How does the starting design sit on its target? The target is a DUF1488 domain-containing protein from Alphaproteobacteria, and the sequence shown may be one domain of it. The binder is a 92-residue helical minibinder. Both structures and outcomes here are computed: every verdict comes from predicted interface scores, not from affinities measured in a laboratory.

Target sequence: MRLTRGDLLGYDVDRMVVQFTMLHQDRIIQCAISSAAMDALEGGGEVKSDQRVAQFARLRDVIEERTERRFFENVPTTDRPVILRSNDFYGLGTVRARPLHD

Starting binder sequence: NELLEALEEAYEKGELSFDFMKDADNELEYLMDKIKDEKAKFEYDDLLFKFNSAMYKAVKALQSGDKRAYRRYYRKAKRILKEMLEIVKKSQ

Modelled complex:
Amino acid sequence: MRLTRGDLLGYDVDRMVVQFTMLHQDRIIQCAISSAAMDALEGGGEVKSDQRVAQFARLRDVIEERTERRFFENVPTTDRPVILRSNDFYGLGTVRARPLHD
Amino acid sequence: NELLEALEEAYEKGELSFDFMKDADNELEYLMDKIKDEKAKFEYDDLLFKFNSAMYKAVKALQSGDKRAYRRYYRKAKRILKEMLEIVKKSQ
Repeated sequence: MRLTRGDLLGYDVDRMVVQFTMLHQDRIIQCAISSAAMDALEGGGEVKSDQRVAQFARLRDVIEERTERRFFENVPTTDRPVILRSNDFYGLGTVRARPLHD
Repeated sequence: NELLEALEEAYEKGELSFDFMKDADNELEYLMDKIKDEKAKFEYDDLLFKFNSAMYKAVKALQSGDKRAYRRYYRKAKRILKEMLEIVKKSQ
């Protein structure tokens, strides 16, 4: 991988993301993945806020692989984190989260 | 727009919740597929962070009985939501 693993920073409850870092040539890349994206990727039931870090750890290799692809897909935005959302995993057969009740 | 109406209704009933935040976030992430311009997607993504942060603060204020903060953070969240929905509308 052209990015290397950084730190797992934790679950940010008010933004509903797990924050983590990766390294690119000694530069720290701020990253996040939404709880919605992790649920879509894993396909499981209800995951509580205190379980989000463990959920990330289960999915970490897949999350980091997608983070690398996302980082190199666009013109770099030097002061913005790489944020993974549920649509970063669409097309792999993952069921999308439904909107509010029909 | 259904999400905006749902937010307004939940606010008026004093029923904003973390479950509502989760459902709103899922809907707003679903809508990202309709945004084709990459600069617009980055703007929307940044607004989604700010929306979720304002919503969290509104729910916390409601739970603590702080009605002024509840109204203030609701108004901020609603303003951000309107900006996000406008981006989606302009992007087709």

The binder lays helices 2 and 3 against the target. On helix 2, Glu29 forms a salt bridge with target Arg85 and hydrogen bonds to target Ser34 and Ser86. Nearby, Met32 packs on Arg85, Asp33 hydrogen-bonds to Asn87, and Tyr30 packs on Arg96. Met21 and Asp25 rest on target Met16, while Lys22 lies close to Arg52, a like charge. On helix 3, Asp45 pairs with Arg85, Leu48 packs on the same arginine, and Phe42 packs on Arg80. Phe49 covers Arg15, Val17 and Ile83, Asn52 packs on Arg15, and Tyr56 packs on Val13 and Asp14.

## Design 1: M32K + F49L

What is the predicted binding consequence of M32K + F49L, made on the starting design?

Result: Strongly reduced binding is predicted, so the starting design stays the running best. Met32, on helix 2, packs on target Arg85; Phe49, on helix 3, packs on Arg15, Val17 and Ile83. With both swaps in place, the model finds no placement it trusts. Lysine probably suits position 32 poorly because it brings positive charge to an arginine, but the two swaps are not separated.

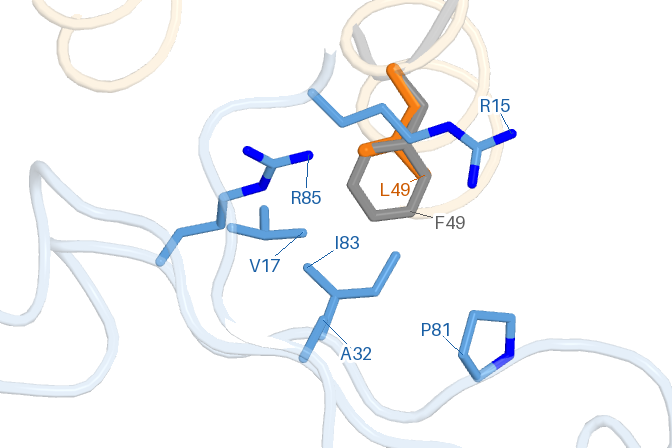
Close-up of F49L laid onto the earlier design's pose, with the old side chain gray, the new one orange, and target residues including Arg15, Val17 and Ile83 blue. Here and below, any dashes link polar atoms that lie close in one sampled model; a bond that most other predictions lack is treated as absent in the text.

## Design 2: E43L + D45F + L48P

Where does E43L + D45F + L48P stand relative to the running best in predicted binding?

Result: Far behind it, so none of the three helix 3 swaps is kept. Before the change, Glu43 has no steady target contact, Asp45 forms a salt bridge with target Arg85, and Leu48 packs on that arginine. Afterwards the interface is no longer predicted with confidence. Proline tends to interrupt a helix and phenylalanine cannot replace the lost charge, so either may contribute.

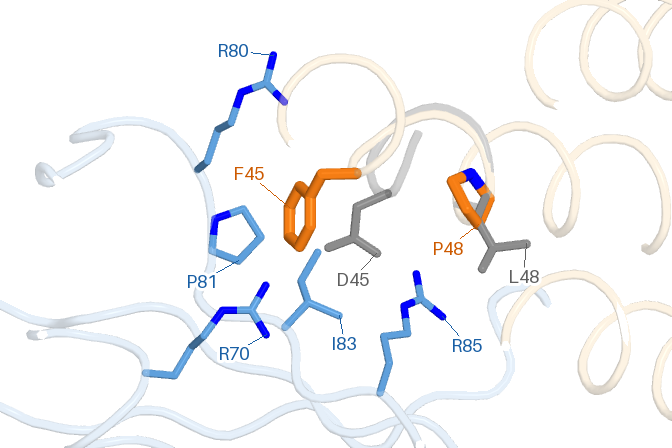
Close-up of D45F and L48P laid onto the earlier design's pose, with target residues including Arg80, Ile83 and Arg85.

## Design 3: M21S + E38R

Is the predicted effect of M21S + E38R on affinity positive, negative or null?

Result: Positive, by a plain margin; both swaps carry forward in a new running best. Met21, on helix 2, packs on target Met16, and the serine that replaces it makes only light contact there. Glu38, on helix 3, has no steady partner, whereas Arg38 lightly touches Asn74. These small changes do not clearly explain the gain, and the pair cannot be split.

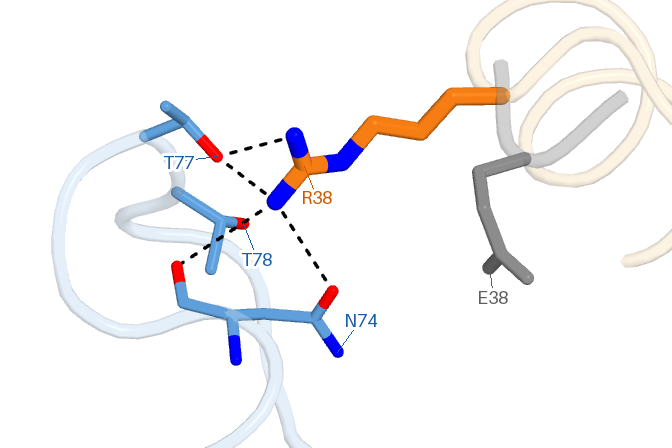
Close-up of E38R, with target residues Asn74, Thr77 and Thr78.

## Design 4: E2Y + L3P + K22Y

Does E2Y + L3P + K22Y improve or worsen predicted binding to the target?

Result: It worsens it greatly, and the running best is unchanged. Glu2 and Leu3 sit on helix 1 without steady target contacts, while Lys22 on helix 2 lies near like-charged target Arg52. The model gives the triple variant no dependable pose. The old contacts do not show which swap is responsible, and removing the lysine's charge is not an obvious fault.

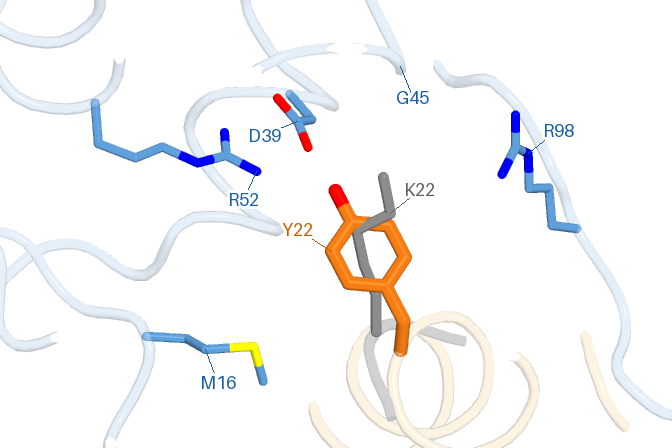
Close-up of K22Y laid onto the earlier design's pose, with target residues including Met16, Asp39 and Arg52.

## Design 5: M32E + D33E + D45M

What does M32E + D33E + D45M do to predicted binding?

Result: Binding is predicted to be strongly reduced, and all three swaps are dropped. In the running best, Met32 packs on target Arg85, Asp33 packs on Asn87, and Asp45 packs on Ile83 while pairing with Arg85. The variant loses any reliable placement. One likely cost is the charge at position 45, since methionine cannot form that salt bridge.

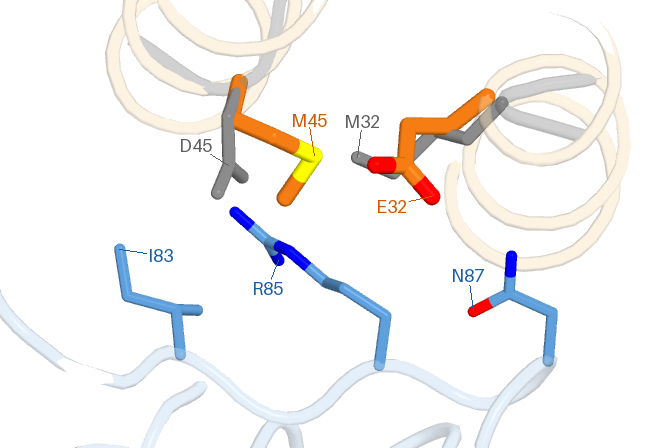
Close-up of M32E and D45M laid onto the earlier design's pose, with target residues Ile83, Arg85 and Asn87.

## Design 6: L3V + Y56M

How does L3V + Y56M compare with the running best as a predicted binder?

Result: It falls far behind, so Leu3 and Tyr56 remain. Leu3, on helix 1, has no steady target contact. Tyr56, on helix 3, packs on target Val13 and Asp14. Once both are changed, the predicted complex is too uncertain to read. Methionine lacks tyrosine's aromatic ring, which may matter here, though L3V could also contribute.

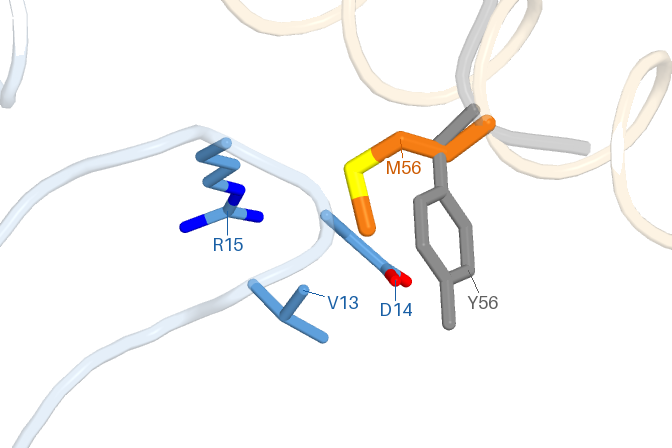
Close-up of Y56M laid onto the earlier design's pose, with target residues Val13, Asp14 and Arg15.

## Design 7: F42E + F49L

Is F42E + F49L predicted to have a positive, negative or null effect on affinity?

Result: Negative, and large; the running best keeps both phenylalanines. Both residues lie on helix 3. Phe42 packs on target Arg80, and Phe49 packs on Arg15, Val17 and Ile83. No confident arrangement survives the double change. Leucine is smaller than phenylalanine and has no ring, so it may cover the Phe49 site less well, but F42E shares any blame.

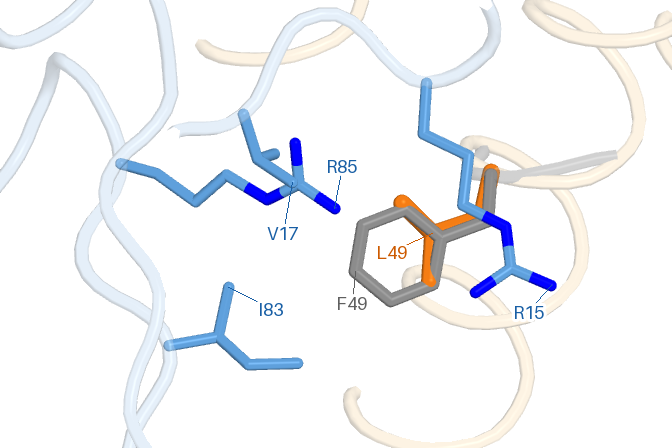
Close-up of F49L laid onto the earlier design's pose, with target residues Arg15, Val17, Ile83 and Arg85.

## Design 8: E29K + D33Y

Would E29K + D33Y be expected to improve binding or worsen it?

Result: Worsen it, by a wide margin, so neither swap is carried forward. Glu29, on helix 2, is heavily engaged: it pairs with target Arg85, packs on it, and hydrogen-bonds to Ser34 and to both the side chain and backbone of Ser86. Asp33 packs on Asn87. The variant has no pose worth trusting. Lysine probably repels Arg85 where glutamate attracts it, though D33Y changes at the same time.

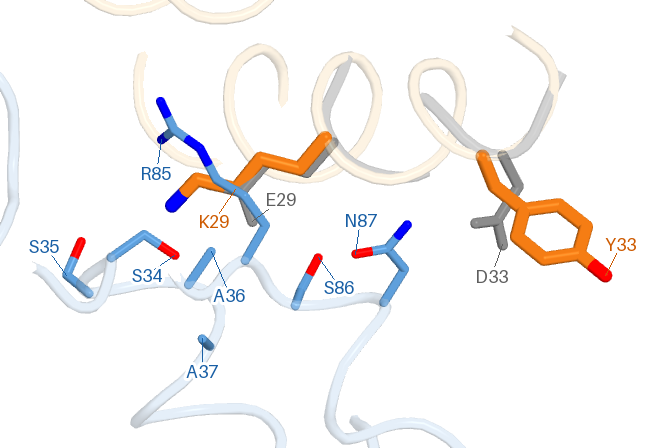
Close-up of E29K and D33Y laid onto the earlier design's pose, with target residues including Ser34, Arg85, Ser86 and Asn87.

## Design 9: L3T + D33S

What is the expected consequence of L3T + D33S for binding?

Result: Much reduced binding, on prediction, and the running best stands. Leu3, on helix 1, makes no steady target contact, while Asp33, on helix 2, packs on target Asn87. After the swaps, the model cannot settle the interface. Serine is smaller and uncharged, which may weaken the Asn87 contact, but the effect of L3T is not isolated.

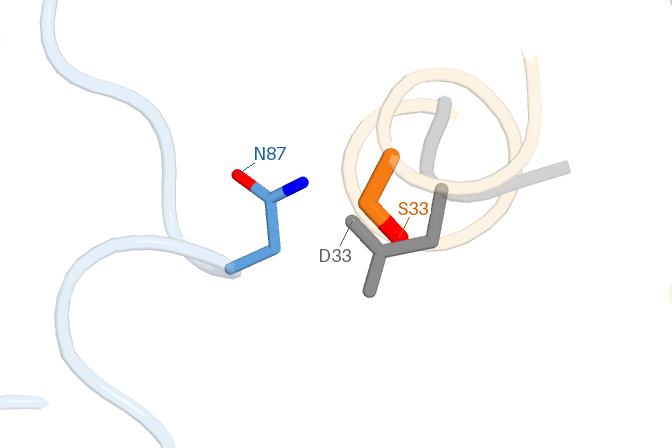
Close-up of D33S laid onto the earlier design's pose, with target residue Asn87.

## Design 10: D46M + L48F

Where does D46M + L48F rank against the running best in predicted binding?

Result: Far behind, so Asp46 and Leu48 stay. Both sit on helix 3: Asp46 forms a salt bridge with target Arg80, and Leu48 packs on Arg85. The new side chains have no confidently placed contacts. Methionine cannot keep the charge pairing, a plausible part of the loss, while phenylalanine's extra bulk at position 48 is a second possibility.

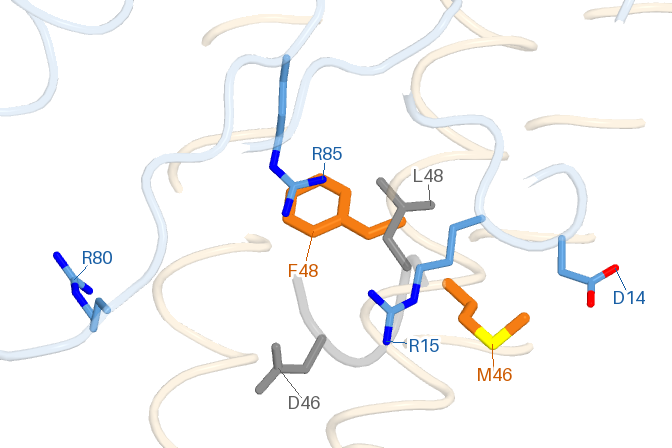
Close-up of D46M and L48F, with target residues Asp14, Arg15, Arg80 and Arg85.

## Design 11: K22Y + D25S

Is the predicted effect of K22Y + D25S on affinity positive, negative or null?

Result: Positive, and large; both helix 2 swaps carry forward in a new running best. Lys22 sits near like-charged target Arg52. Tyr22 instead packs on Met16, Ser35 and Ala36 and hydrogen-bonds to Asp39. Asp25 packs on Met16, while Ser25 touches it only lightly, and the unchanged Asn26 now packs on Ala36. The new tyrosine contacts likely account for much of the gain, though D25S arrives with them.

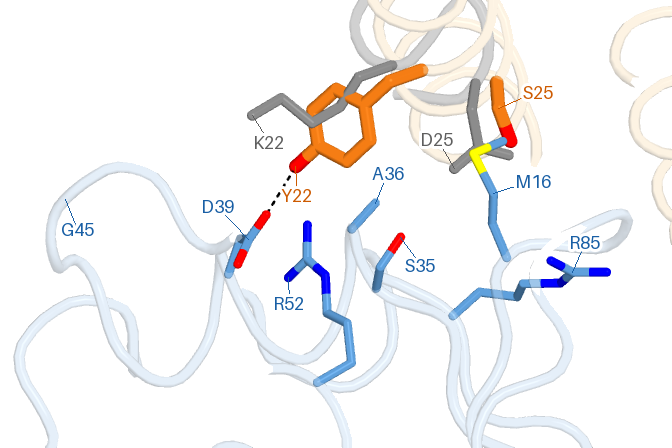
Close-up of K22Y and D25S, with target residues including Met16, Ser35, Ala36, Asp39 and Arg52.

## Design 12: K39E + K89E

Does K39E + K89E improve or worsen predicted binding?

Result: Neither; it looks about neutral, so the swaps are not carried forward. Lys39, on helix 3, has no steady target contact, but Glu39 forms a salt bridge with target Arg80. Meanwhile the unchanged Asp46 loses its own bridge to Arg80. Position 89, on helix 4, has no steady target contact before or after. One charge pair seems to replace another, which fits the lack of net change.

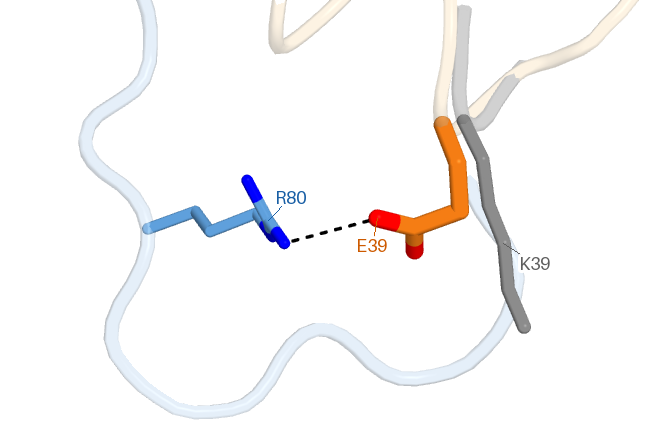
Close-up of K39E, with target residue Arg80.

## Design 13: M32G + F49Q

What happens to predicted binding with M32G + F49Q?

Result: It is strongly reduced, and the running best remains in place. Met32, on helix 2, packs on target Arg85, and Phe49, on helix 3, packs on Arg15, Val17 and Ile83. The modelled complex loses its confident placement. Glycine has no side chain to cover Arg85, and glutamine replaces an aromatic surface with a polar one, so both may cost contact.

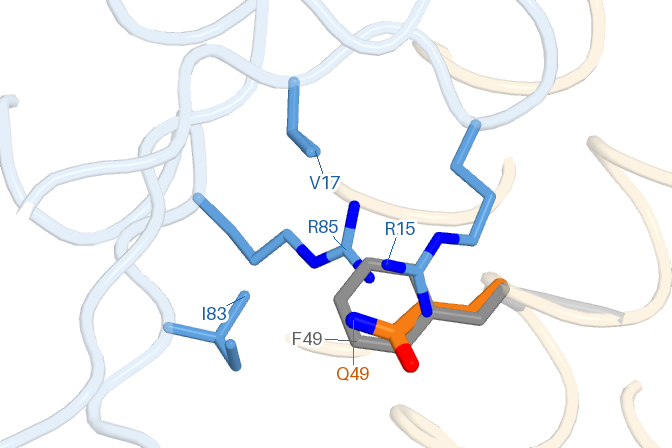
Close-up of F49Q laid onto the earlier design's pose, with target residues Arg15, Val17, Ile83 and Arg85.

## Design 14: Y22I + R38K + F42L

How does Y22I + R38K + F42L stand against the running best in predicted binding?

Result: Far behind, so all three positions revert. Tyr22, on helix 2, packs on target Met16, Ser35 and Ala36 and hydrogen-bonds to Asp39. On helix 3, Arg38 lightly touches Glu73, Asn74, Val75 and Thr77, while Phe42 packs on Arg80. None of the replacements has a trustworthy pose. Isoleucine cannot make the tyrosine's hydrogen bond, a likely but unisolated cost.

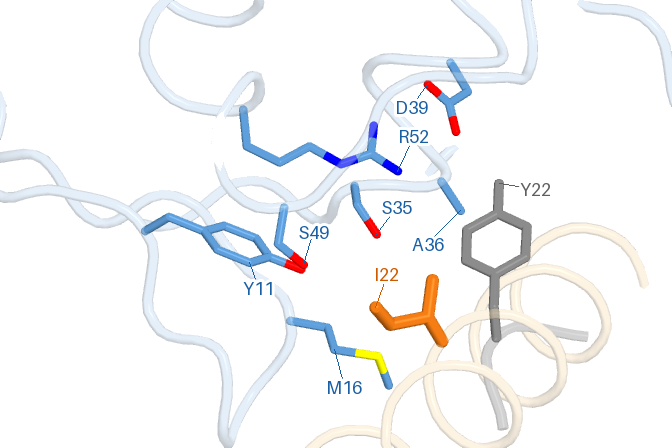
Close-up of Y22I, with target residues including Met16, Ser35, Ala36, Asp39 and Arg52.

## Design 15: Y22H + E29F

Is Y22H + E29F predicted to be positive, negative or null for affinity?

Result: Negative, by a large margin; Tyr22 and Glu29 are retained. Both lie on helix 2. Tyr22 covers target Met16, Ser35 and Ala36 and bonds to Asp39, while Glu29 pairs with Arg85 and hydrogen-bonds to Ser34 and Ser86. The variant's interface cannot be placed reliably. Phenylalanine carries no charge to pair with Arg85, which probably hurts, although Y22H may hurt too.

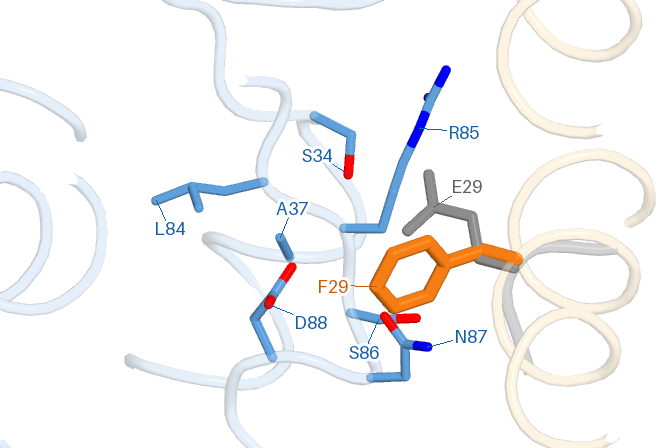
Close-up of E29F laid onto the earlier design's pose, with target residues including Ser34, Arg85, Ser86 and Asn87.

## Design 16: F18D + K34E + F42N

Can F18D + K34E + F42N be expected to improve binding, or to worsen it?

Result: Improve it, by a plain margin; all three swaps carry forward in a new running best. Positions 18 and 34, on helix 2, have no steady target contact before or after. On helix 3, Asn42 still packs on target Arg80, as Phe42 did. The unchanged Tyr30 gains packing on Ser86 and Asn87. That may help, but the contacts do not show which swap brings it about.

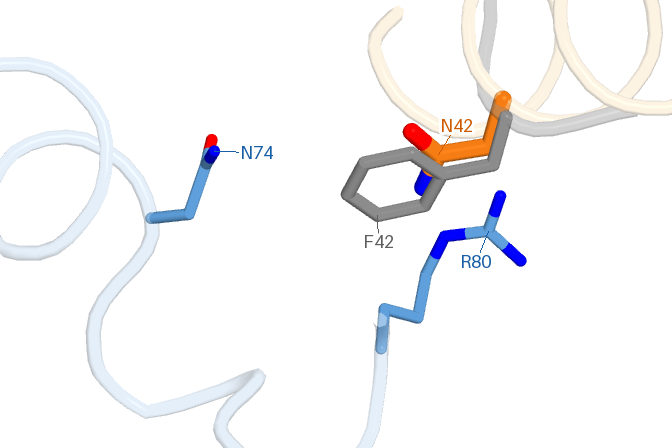
Close-up of F42N, with target residues Asn74 and Arg80.

## Design 17: S21Q + E29S

What is the predicted binding consequence of S21Q + E29S?

Result: Greatly reduced binding, so the running best keeps Ser21 and Glu29. Both are on helix 2. Ser21 only grazes target Met16, whereas Glu29 holds the Arg85 salt bridge and the bonds to Ser34 and Ser86. The model offers no firm pose for the pair. Serine is too short and uncharged to replace the salt bridge, the likelier problem, though S21Q is not ruled out.

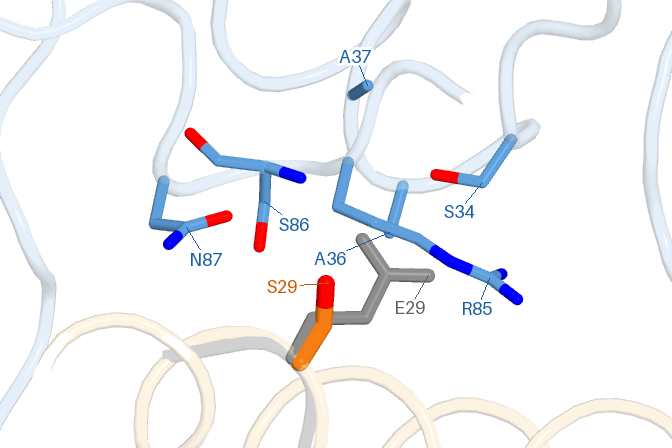
Close-up of E29S laid onto the earlier design's pose, with target residues including Ser34, Arg85, Ser86 and Asn87.

## Design 18: E29S + D45N

Where does E29S + D45N fall relative to the running best in predicted binding?

Result: Far behind, and neither swap is kept. Glu29, on helix 2, and Asp45, on helix 3, both form salt bridges with target Arg85. Glu29 also hydrogen-bonds to Ser34 and Ser86, and Asp45 packs on Ile83. With both replaced, confidence in the interface is gone. Arg85 loses two negative partners at once, a reasonable explanation, though the share of each is unknown.

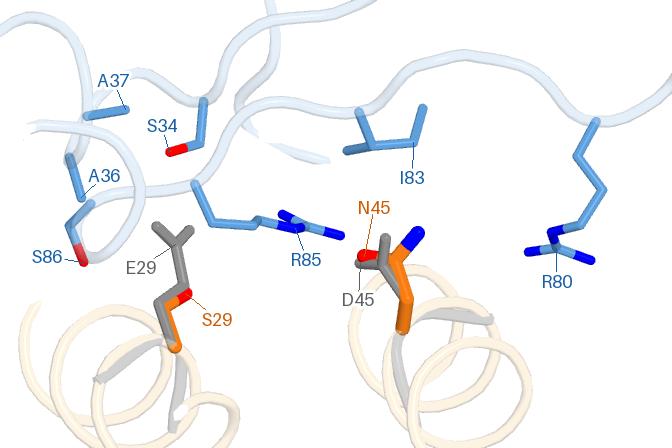
Close-up of E29S and D45N laid onto the earlier design's pose, with target residues including Ser34, Ile83, Arg85 and Ser86.

## Design 19: Y22F + S25G

Is Y22F + S25G predicted to affect affinity positively, negatively or not at all?

Result: Negatively, and strongly, so Tyr22 and Ser25 stay. This time the new contacts can be read. Phe22 still packs on target Met16 but loses Ser35, Ala36 and the hydrogen bond to Asp39. Gly25 loses the light touch on Met16. Elsewhere, Asn26 loses its bond to Ser86, Tyr30 its packing on Asn87, and Asn52 its bond to the backbone of Arg15. Phenylalanine lacks tyrosine's hydroxyl, which probably explains the lost Asp39 bond, but not necessarily the wider losses.

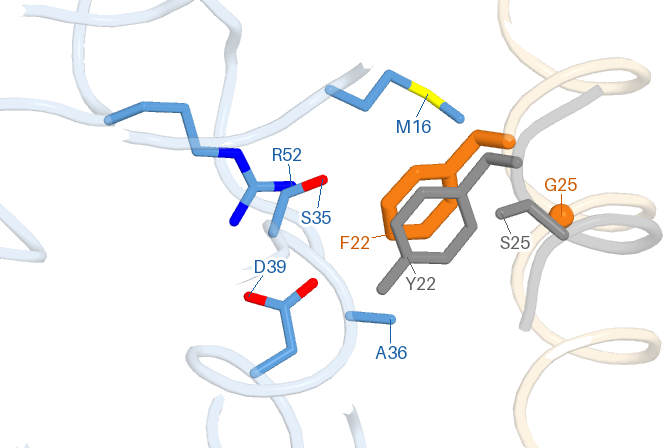
Close-up of Y22F and S25G, with target residues Met16, Ser35, Ala36, Asp39 and Arg52.

## The overall best

Which design is predicted to bind best? It is the one carrying M21S + E38R + K22Y + D25S + F18D + K34E + F42N, ranked far ahead of the starting design, with a confidently predicted interface.

Final binder sequence: NELLEALEEAYEKGELSDDFSYDASNELEYLMDEIKDRKAKNEYDDLLFKFNSAMYKAVKALQSGDKRAYRRYYRKAKRILKEMLEIVKKSQ

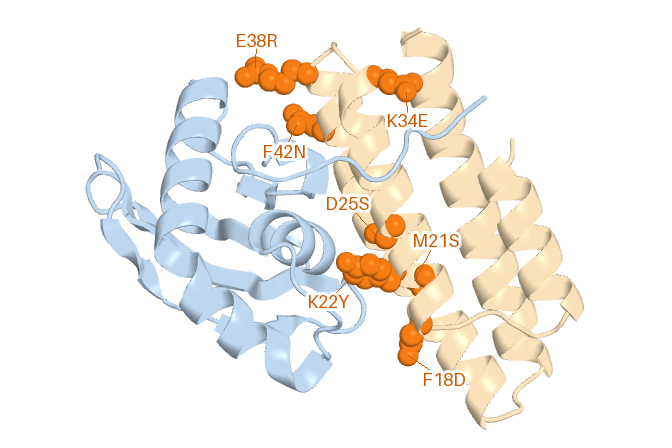
The whole final complex, with the target pale blue, the binder pale orange, and side chains that differ from the start shown as orange spheres.

## What this target wants from a binder

Which positions carry the interface? The predictions favor negative charge facing target Arg85. Glu29 and Asp45 supply it, and every replacement tried at either position, all of them uncharged or positive, belongs to a far weaker design. Asp46 adds a pairing with Arg80, which Glu39 appears able to replace.

Where does an aromatic side chain help? Tyrosine is favored at position 22, where it reaches Met16, Ser35, Ala36 and Asp39; isoleucine, histidine and phenylalanine all appear in much weaker designs. Phe49 is best kept over Arg15, Val17 and Ile83, since leucine and glutamine both coincide with large losses. Tyr56 also looks worth keeping, on the evidence of one paired test.

What else should stay? Met32 and Leu48 pack on Arg85, and no replacement tried at either is favored. Asp33 looks sensitive too: even glutamate, which keeps the charge, appears in a failing set, so charge alone may not be enough. These swaps all came in company, so the individual costs remain uncertain.

Where is there room to change? Serine at positions 21 and 25, arginine at 38, and asparagine at 42 all sit in the predicted best design, as do acidic residues at 18 and 34, which do not steadily touch the target. What should be avoided? Chiefly, placing positive charge against Arg85, stripping away its acidic partners, or trading the aromatic contacts at 22 and 49 for the alternatives tried here.